The target is a histidine phosphatase family protein from Hoyosellaceae. Its binding site combines a helical surface with neighboring loops, and the binder is a 66-residue minibinder.

Target sequence: MTRTRLLLVRHAESESNVLRKLDTRPPGATLTDNGIAQARRLAQGLALTEDDIILSSIATRAQQTAMPLFAALGREPRAVEGIHEIQAGDLENRDDHEAHRIYATTYSKWLHGDDMPRIPGGENGYDLMERYLPVIDTVHADYLDAARRIIIVSHGAAIRAIAARLTGADPVFALRNRLENTGGVELLATGRGSWELARWGTLIEALGADATSIGDAMG

Starting binder: MKKYTDEEIENMTDDQLFHIVNMAVLKGEAPEDLEREFHQKWFEGPVLTEEEFLRILRRILRKLSE

The predicted pose of the binder on its target:
């Protein structure tokens, strides 16, 4: 029996990524010109088929990243609630070191198994899990009759935390390995509600020199 | 915090280096200047090559071990 594959894809480069802002509340910033090019390369590199299931978060940057995927299959866009970025609360849109430090230390505690610490005015690890995991469970359950590839265009920090929870990946590995724009994680279903890590990082081969990633806090 | 010799630090894996420094920061055992440098290099700034980042981690851990 072939197994369902789940690709959790970080959206392409946004204006806020370039400015190094903690942009988390939907709808958020739009893609840069480089981000639009990244999204097109993603669609080409994924070798999409009619059996692929595609969802995006409601954030503008995620919807823009997913648009070439939907277009390649002649489908209407499908944005869903619950898979948006970790909410930064009082840190929203800040780009200063103190905001980044508070975010990073809180996030690190979640990945090490302490979900209680809260970003001031924002989410904690339990909030993320409560909204994100049901979306994955629902889309998996909708297609149990046949192995599918489910492609979710979502957000870097949320993806890493969710992937670590779903697979039991080593927290040190998950924390150290930020995701590039249009990078992500591939998981293989191993049963009801359980997943095995297949890939972390690069999901497609680079298609040219101008497909560079800048690296930032939201990866 | 446990202190390490230069030889011990030199022989650590990438994950060991990251983990030890990150845990020291999370526990409040790192001076503010080293915590700031760690977060700036790991989290906030542009992606460094693996070699550059590990060199910085070793330097930070050596200072924490003084």
């Amino acid at each position: 029996m072939t197994r369902t594959r789940l690709l959790l894809v970080r959206h392409a480069e946004s204006e806020s990524n370039v400015l190094r802002k903690l942009d988390t509340r939907p709808p958020g910033a739009t893609l840069t010109d480089n981000g639009i090019a990244q999204a097109r390369r993603l669609a080409q590199g994924l070798a999409l088929t009619e059996d692929d299931i595609i969802l995006s978060s409601i954030a503008t940057r995620a919807q823009q990243t997913a648009m070439p995927l939907f277009a390649a299959l002649g489908r209407e866009p499908r944005a869903v609630e619950g898979i948006h970025e970790i909410q930064a609360g009082d840190l929203e849109n800040r780009d200063d070191h103190e905001a980044h430090r508070i975010y990073a230390t809180t996030y690190s505690k979640w990945l090490h198994g302490d979900d209680m610490p809260r970003i001031p005015g924002g989410e904690n690890g339990y909030d993320l899990m409560e909204r994100y995991l049901p979306v994955i469970d629902t889309v998996h359950a909708d297609y149990l009759d046949a192995a599918r590839r489910i492609i979710i265009v979502s957000h870097g920090a949320a993806i890493r935390a969710i992937a670590a929870r779903l697979t039991g990946a080593d927290p040190v590995f998950a924390l150290r390995n930020r995701l590039e724009n249009t990078g992500g994680v591939e998981l293989l279903a191993t049963g009801r509600g359980s997943w095995e890590l297949a890939r972390w990082g690069t999901l497609i081969e680079a298609l040219g020199a101008d497909a560079t990633s800048i690296g930032d806090a939201m990866g | 915090m446990k202190k390490y010799t230069d030889e011990e630090i030199e022989n650590m894996t990438d994950d060991q280096l990251f983990h030890i420094v990150n845990m020291a920061v999370l526990k409040g055992e790192a001076p503010e200047d080293l915590e700031r440098e760690f977060h700036q290099k790991w989290f906030e700034g542009p992606v460094l090559t693996e070699e550059e980042f590990l060199r910085i981690l070793r330097r930070i851990l050596r200072k924490l071990s003084e």

Structures and effects on binding are all computed, reflecting a prediction of the interface rather than a measurement. Each mutant is made from the best design so far, called the template.

## Glutamate 44 to histidine

Binder Glu44, in helix 3, lies against the target's His97 and His100, hydrogen bonding to His97 and, through its backbone, to Arg20. What does histidine do here?

The mutation is expected to hurt, so Glu44 stays. The mutant cannot be placed reliably on the target, leaving no contacts to explain why.

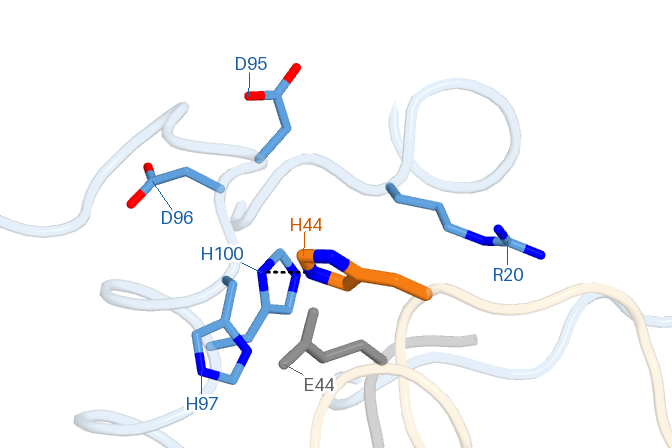
Glutamate 44 to histidine, with the old side chain in gray, the new in orange, and target residues including Arg20, His97 and His100 in blue. Each close-up shows one of several predicted models, with close polar atoms joined by dashes; some don't hold up in repeat predictions, and the text doesn't count them.

## Positions 14 and 39

Binder Asp14, in helix 2, grazes target Arg176, while His39, in helix 3, rests on target Arg101. What follows from changing aspartate 14 to glutamine and histidine 39 to glutamate?

The modelled interface deteriorates, and both mutations are dropped. No dependable binding pose emerges, and neither change can be blamed alone.

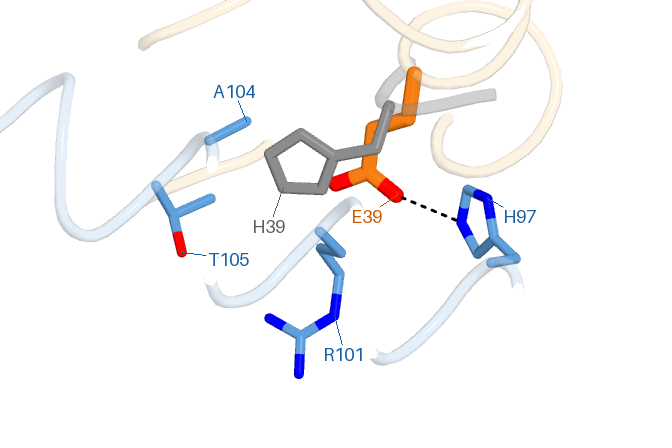
Histidine 39 to glutamate, beside target His97, Arg101, Ala104 and Thr105.

## Phenylalanine 53 to glutamine

In helix 4, binder Phe53 makes no consistent contact with the target. Does glutamine change things?

Yes, the modelled interface improves, and Gln53 enters the template. It hydrogen bonds to target Arg176, suggesting that its amide offers a partner the ring could not. Elsewhere, binder Asn22 gains a hydrogen bond to target Ser108, and the backbones of binder Lys41 and Pro46 bond to target Arg178. Binder Trp42 loses its bond to the target's Leu175 backbone.

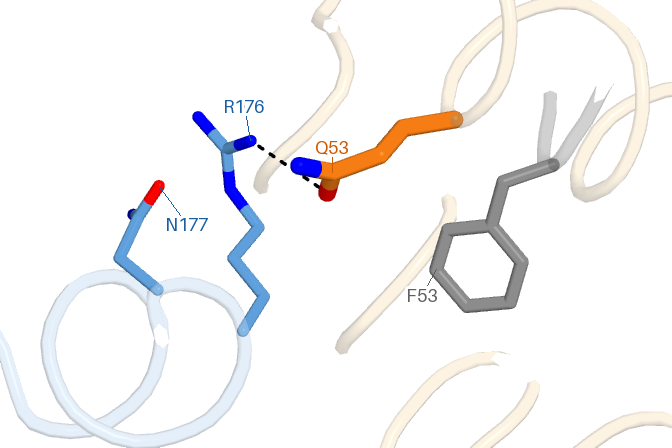
Phenylalanine 53 to glutamine, with target Arg176 and Asn177.

## Phenylalanine 18 to alanine

Binder Phe18, in helix 2, sits against target Val172, Leu175 and Arg176. How does a methyl group compare with its ring?

Alanine is expected to hurt badly, and Phe18 remains. The binder's placement becomes uncertain, plausibly because so small a side chain cannot cover this largely nonpolar patch.

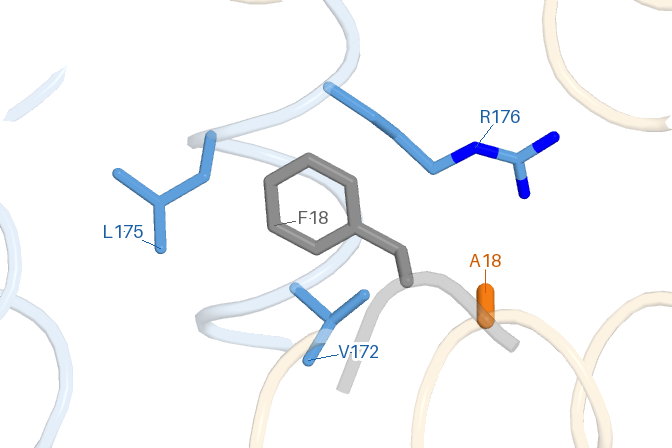
Phenylalanine 18 to alanine, facing target Val172, Leu175 and Arg176.

## Glutamate 44 to phenylalanine

In the template, Glu44 hydrogen bonds to target His97 and leans on His100. What happens with phenylalanine there?

This mutation is expected to help and is carried forward. The ring meets target His100, Tyr103 and Ala217, so broader nonpolar packing probably outweighs the lost bond. Binder His39 also reaches target Ala104, and binder Gln40 hydrogen bonds to target His100.

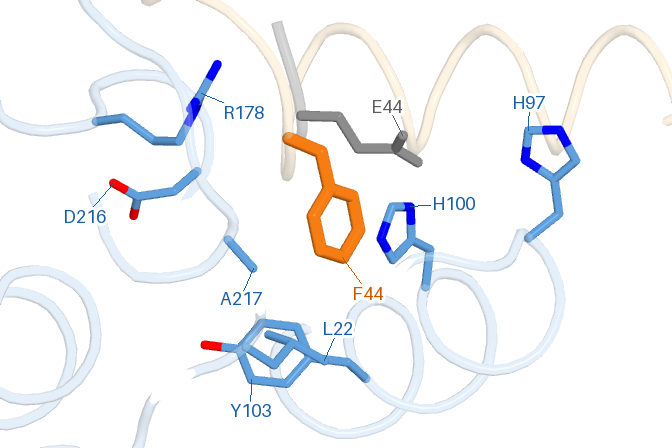
Glutamate 44 to phenylalanine, among target residues including His100, Tyr103 and Ala217.

## Glutamine 53 to alanine

Binder Gln53 lies along target Arg176 and hydrogen bonds to it. What if it is shortened to alanine?

The modelled interface deteriorates sharply, so Gln53 is retained. Alanine has no lasting target contact, and binder Glu50 loses its salt bridge to Arg176. Glutamine may help hold that arginine where other residues can reach it.

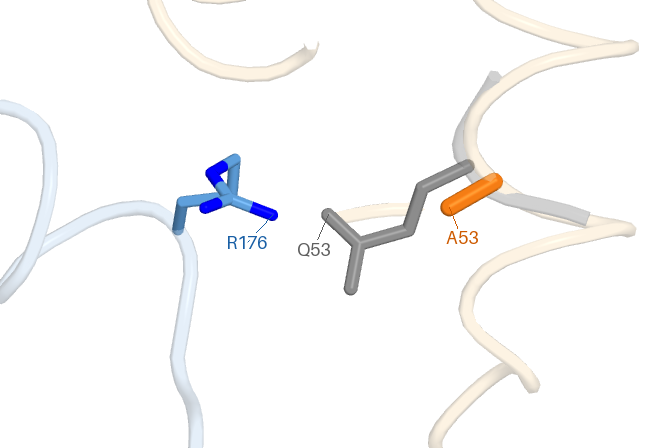
Glutamine 53 to alanine, near target Arg176.

## Glutamine 53 to aspartate

Binder Gln53's partner, target Arg176, is positively charged. How does a negatively charged aspartate fare in glutamine's place?

It is expected to hurt considerably, and the template stands. Asp53 makes no sustained contact, perhaps because it is one carbon shorter: complementary charge does not guarantee reach. Hydrogen bonds from binder Gln40 to target His100 and from binder Pro46 to target Arg178 disappear, although binder Phe44 gains a backbone bond to target Arg20.

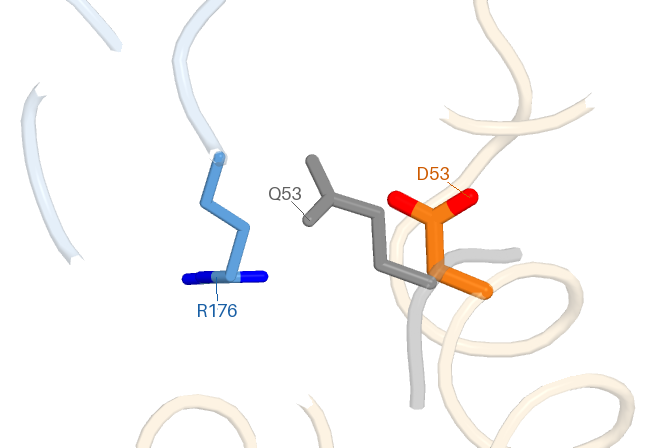
Glutamine 53 to aspartate, shown with target Arg176.

## Histidine 39 to isoleucine

Binder His39 now touches target Arg101 and Ala104. What is the effect of a branched, nonpolar isoleucine?

The modelled interface improves, making this mutant the template. Ile39 keeps both contacts and adds target His100, while binder Glu35 gains a hydrogen bond to target His97. Isoleucine likely fits better against Ala104 and the carbon portions of its neighbors.

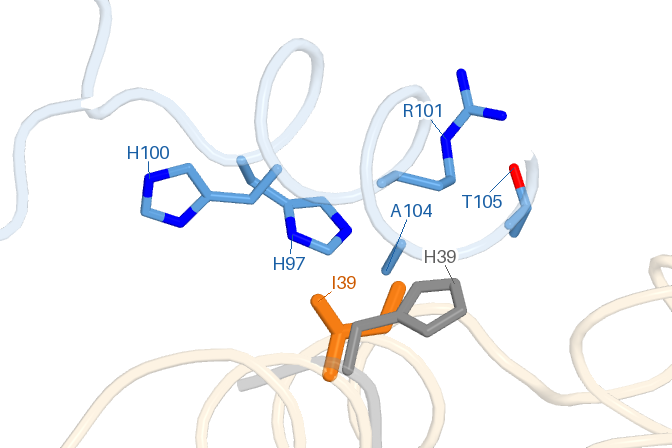
Histidine 39 to isoleucine, with target residues including His100, Arg101 and Ala104.

## Proline 46 to aspartate

Binder Pro46, in the loop after helix 3, hydrogen bonds through its backbone to target Arg178. Does switching to aspartate matter?

Predicted binding is about the same, and proline stays. Asp46 preserves the bond, which apparently does not require proline's ring. Binder Glu35 also settles against target His97.

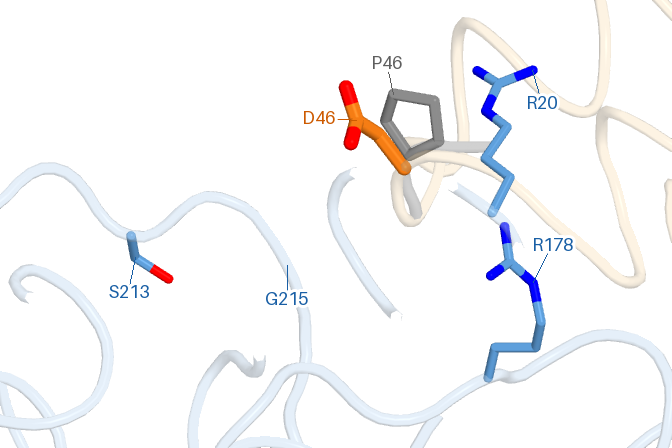
Proline 46 to aspartate, near target Arg20, Arg178, Ser213 and Gly215.

## Phenylalanine 44 to leucine

Binder Phe44 currently contacts target Leu22, His100 and Ala217, with a backbone bond to Arg178. How does leucine, also hydrophobic, compare?

The swap is expected to hurt and is set aside. Leu44 keeps His100 and Ala217 and forms a backbone bond with target Asp216, but loses Leu22 and Arg178. Binder Ile39 shifts from target His100 and Ala104 toward His97, and binder Gln40 loses its bond to His100. The larger, flat ring seems to fill this space better.

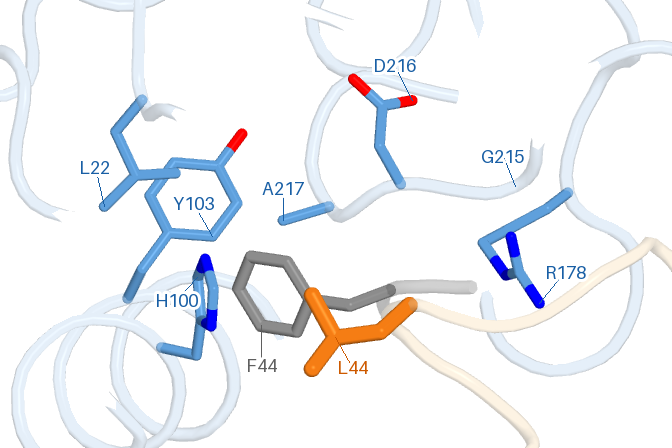
Phenylalanine 44 to leucine, amid target residues including Leu22, His100, Asp216 and Ala217.

## Positions 14 and 50

Binder Asp14 and Glu50, the latter in helix 4, both form salt bridges with target Arg176. What comes of changing aspartate 14 to isoleucine and glutamate 50 to leucine?

The modelled interface holds roughly level, and neither mutation is adopted. Ile14 rests on Arg176 and Leu50 only brushes it, while both salt bridges and binder Gln53's hydrogen bond vanish. Nonpolar packing may compensate, but the result suggests that this hydrogen bond alone does not explain glutamine's advantage.

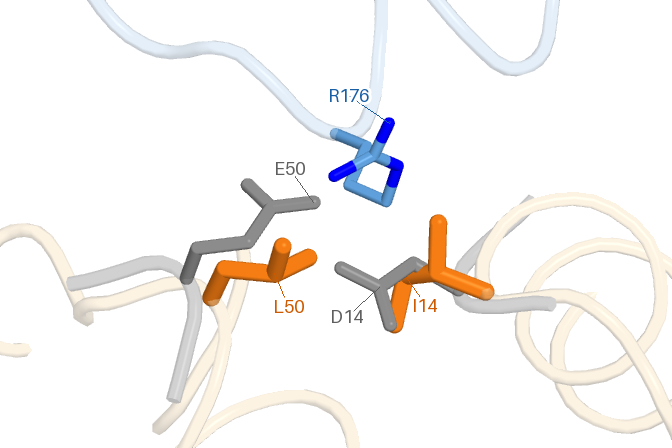
Aspartate 14 to isoleucine and glutamate 50 to leucine, around target Arg176.

## Asparagine 22 to aspartate

Binder Asn22, in helix 2, now only skims target Ser108, His112 and Leu175. What does its charged counterpart do?

Aspartate is expected to make little difference, leaving the template unchanged. It hydrogen bonds to Ser108 and His112, but the cost of drawing a charge out of water may cancel that gain.

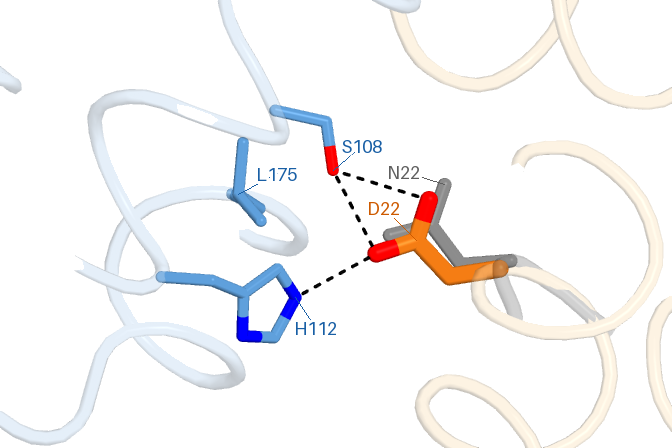
Asparagine 22 to aspartate, beside target Ser108, His112 and Leu175.

## Phenylalanine 18 to glutamine

Binder Phe18 still covers target Val172, Leu175 and Arg176. How does a long, polar glutamine behave there?

The modelled interface deteriorates severely, so phenylalanine is kept. As with alanine, no trustworthy pose is found, which suggests that the patch needs both bulk and hydrophobicity.

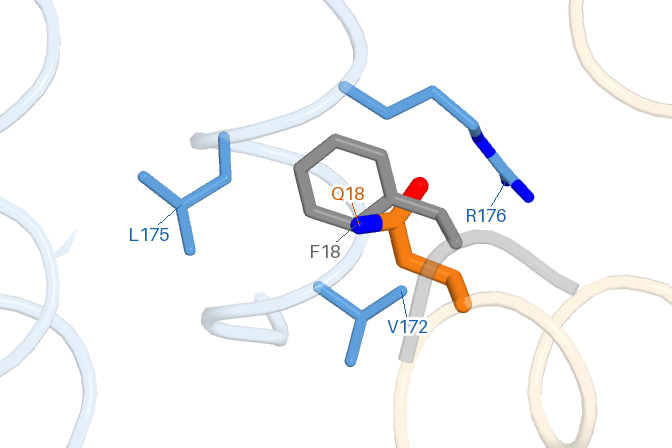
Phenylalanine 18 to glutamine, with target Val172, Leu175 and Arg176.

## Positions 14 and 22

Binder Asp14 touches target Arg176 and pairs with its charge, while binder Asn22 lightly contacts target Ser108, His112 and Leu175. What about aspartate 14 to alanine together with asparagine 22 to leucine?

The pair is expected to help, and both join the template. Ala14 meets Arg176 without a salt bridge, and binder Leu22 stays at the fringe of the same neighbors. Binder Glu35 gains packing against target His97, while binder Leu26 loses target Lys109. These contacts do not clearly explain the gain. Both new residues generally favor helices, which might contribute, but neither can be credited alone.

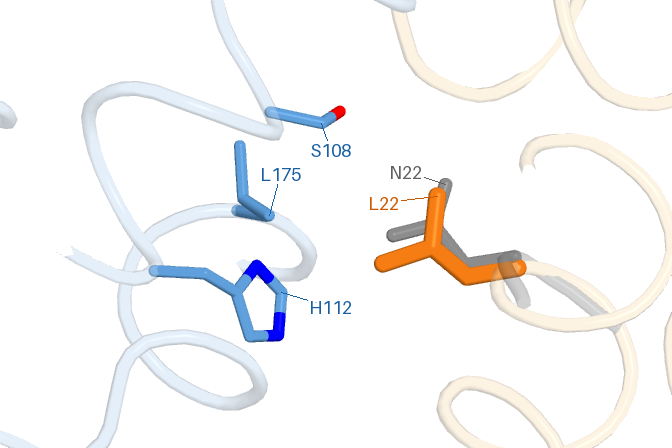
Asparagine 22 to leucine, near target Ser108, His112 and Leu175.

## Aspartate 15 to alanine

Binder Asp15, in helix 2, touches target Val172 and forms a salt bridge with Arg176, but sits near the similarly charged target Asp170. Which way does alanine tip the balance?

Predicted binding hardly moves, and Asp15 stays. Ala15 only grazes Val172 and Arg176, and binder Ala14 loses its Arg176 contact. Relief from repulsion may offset the lost attraction.

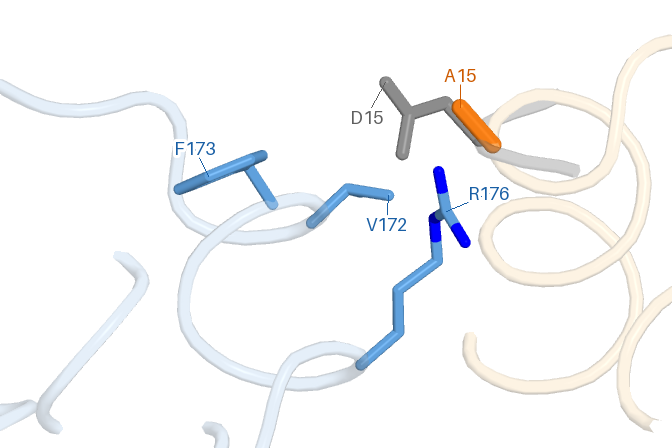
Aspartate 15 to alanine, beside target Val172, Phe173 and Arg176.

## What this target wants

The best design carries Ala14, Leu22, Ile39, Phe44 and Gln53. Its interface is confidently modelled, and its predicted binding is far better than the starting binder's.

Final binder: MKKYTDEEIENMTADQLFHIVLMAVLKGEAPEDLEREFIQKWFFGPVLTEEEQLRILRRILRKLSE

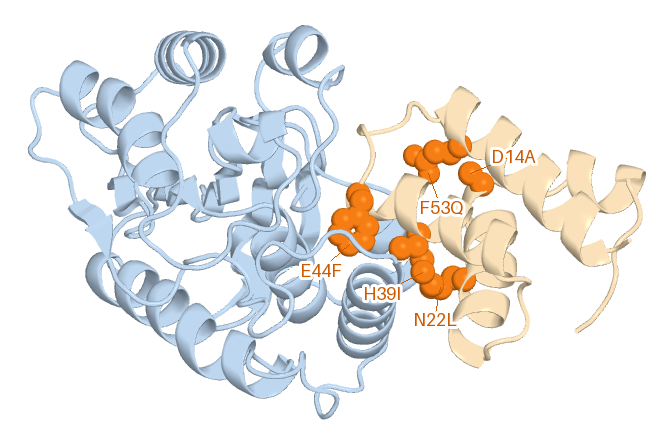
The final complex, with the target in pale blue, the binder in pale orange and side chains that differ from the start as orange spheres.

The predictions favor hydrophobic anchors on the binder: phenylalanine at 18 against target Val172, Leu175 and Arg176; isoleucine at 39 against His100, Arg101 and Ala104; and phenylalanine at 44 against Leu22, His100, Tyr103 and Ala217. They also favor glutamine at 53 beside target Arg176. The best design surrounds target Arg178 with backbone hydrogen bonds from binder positions 41, 42, 45 and 46.

Binder positions 14, 15, 22, 46 and 50 look more tolerant, with alanine at 14 and leucine at 22 preferred as a pair. The predictions argue against small or polar residues at 18, histidine or leucine at 44, and shorter side chains at 53, even one whose charge complements the target's.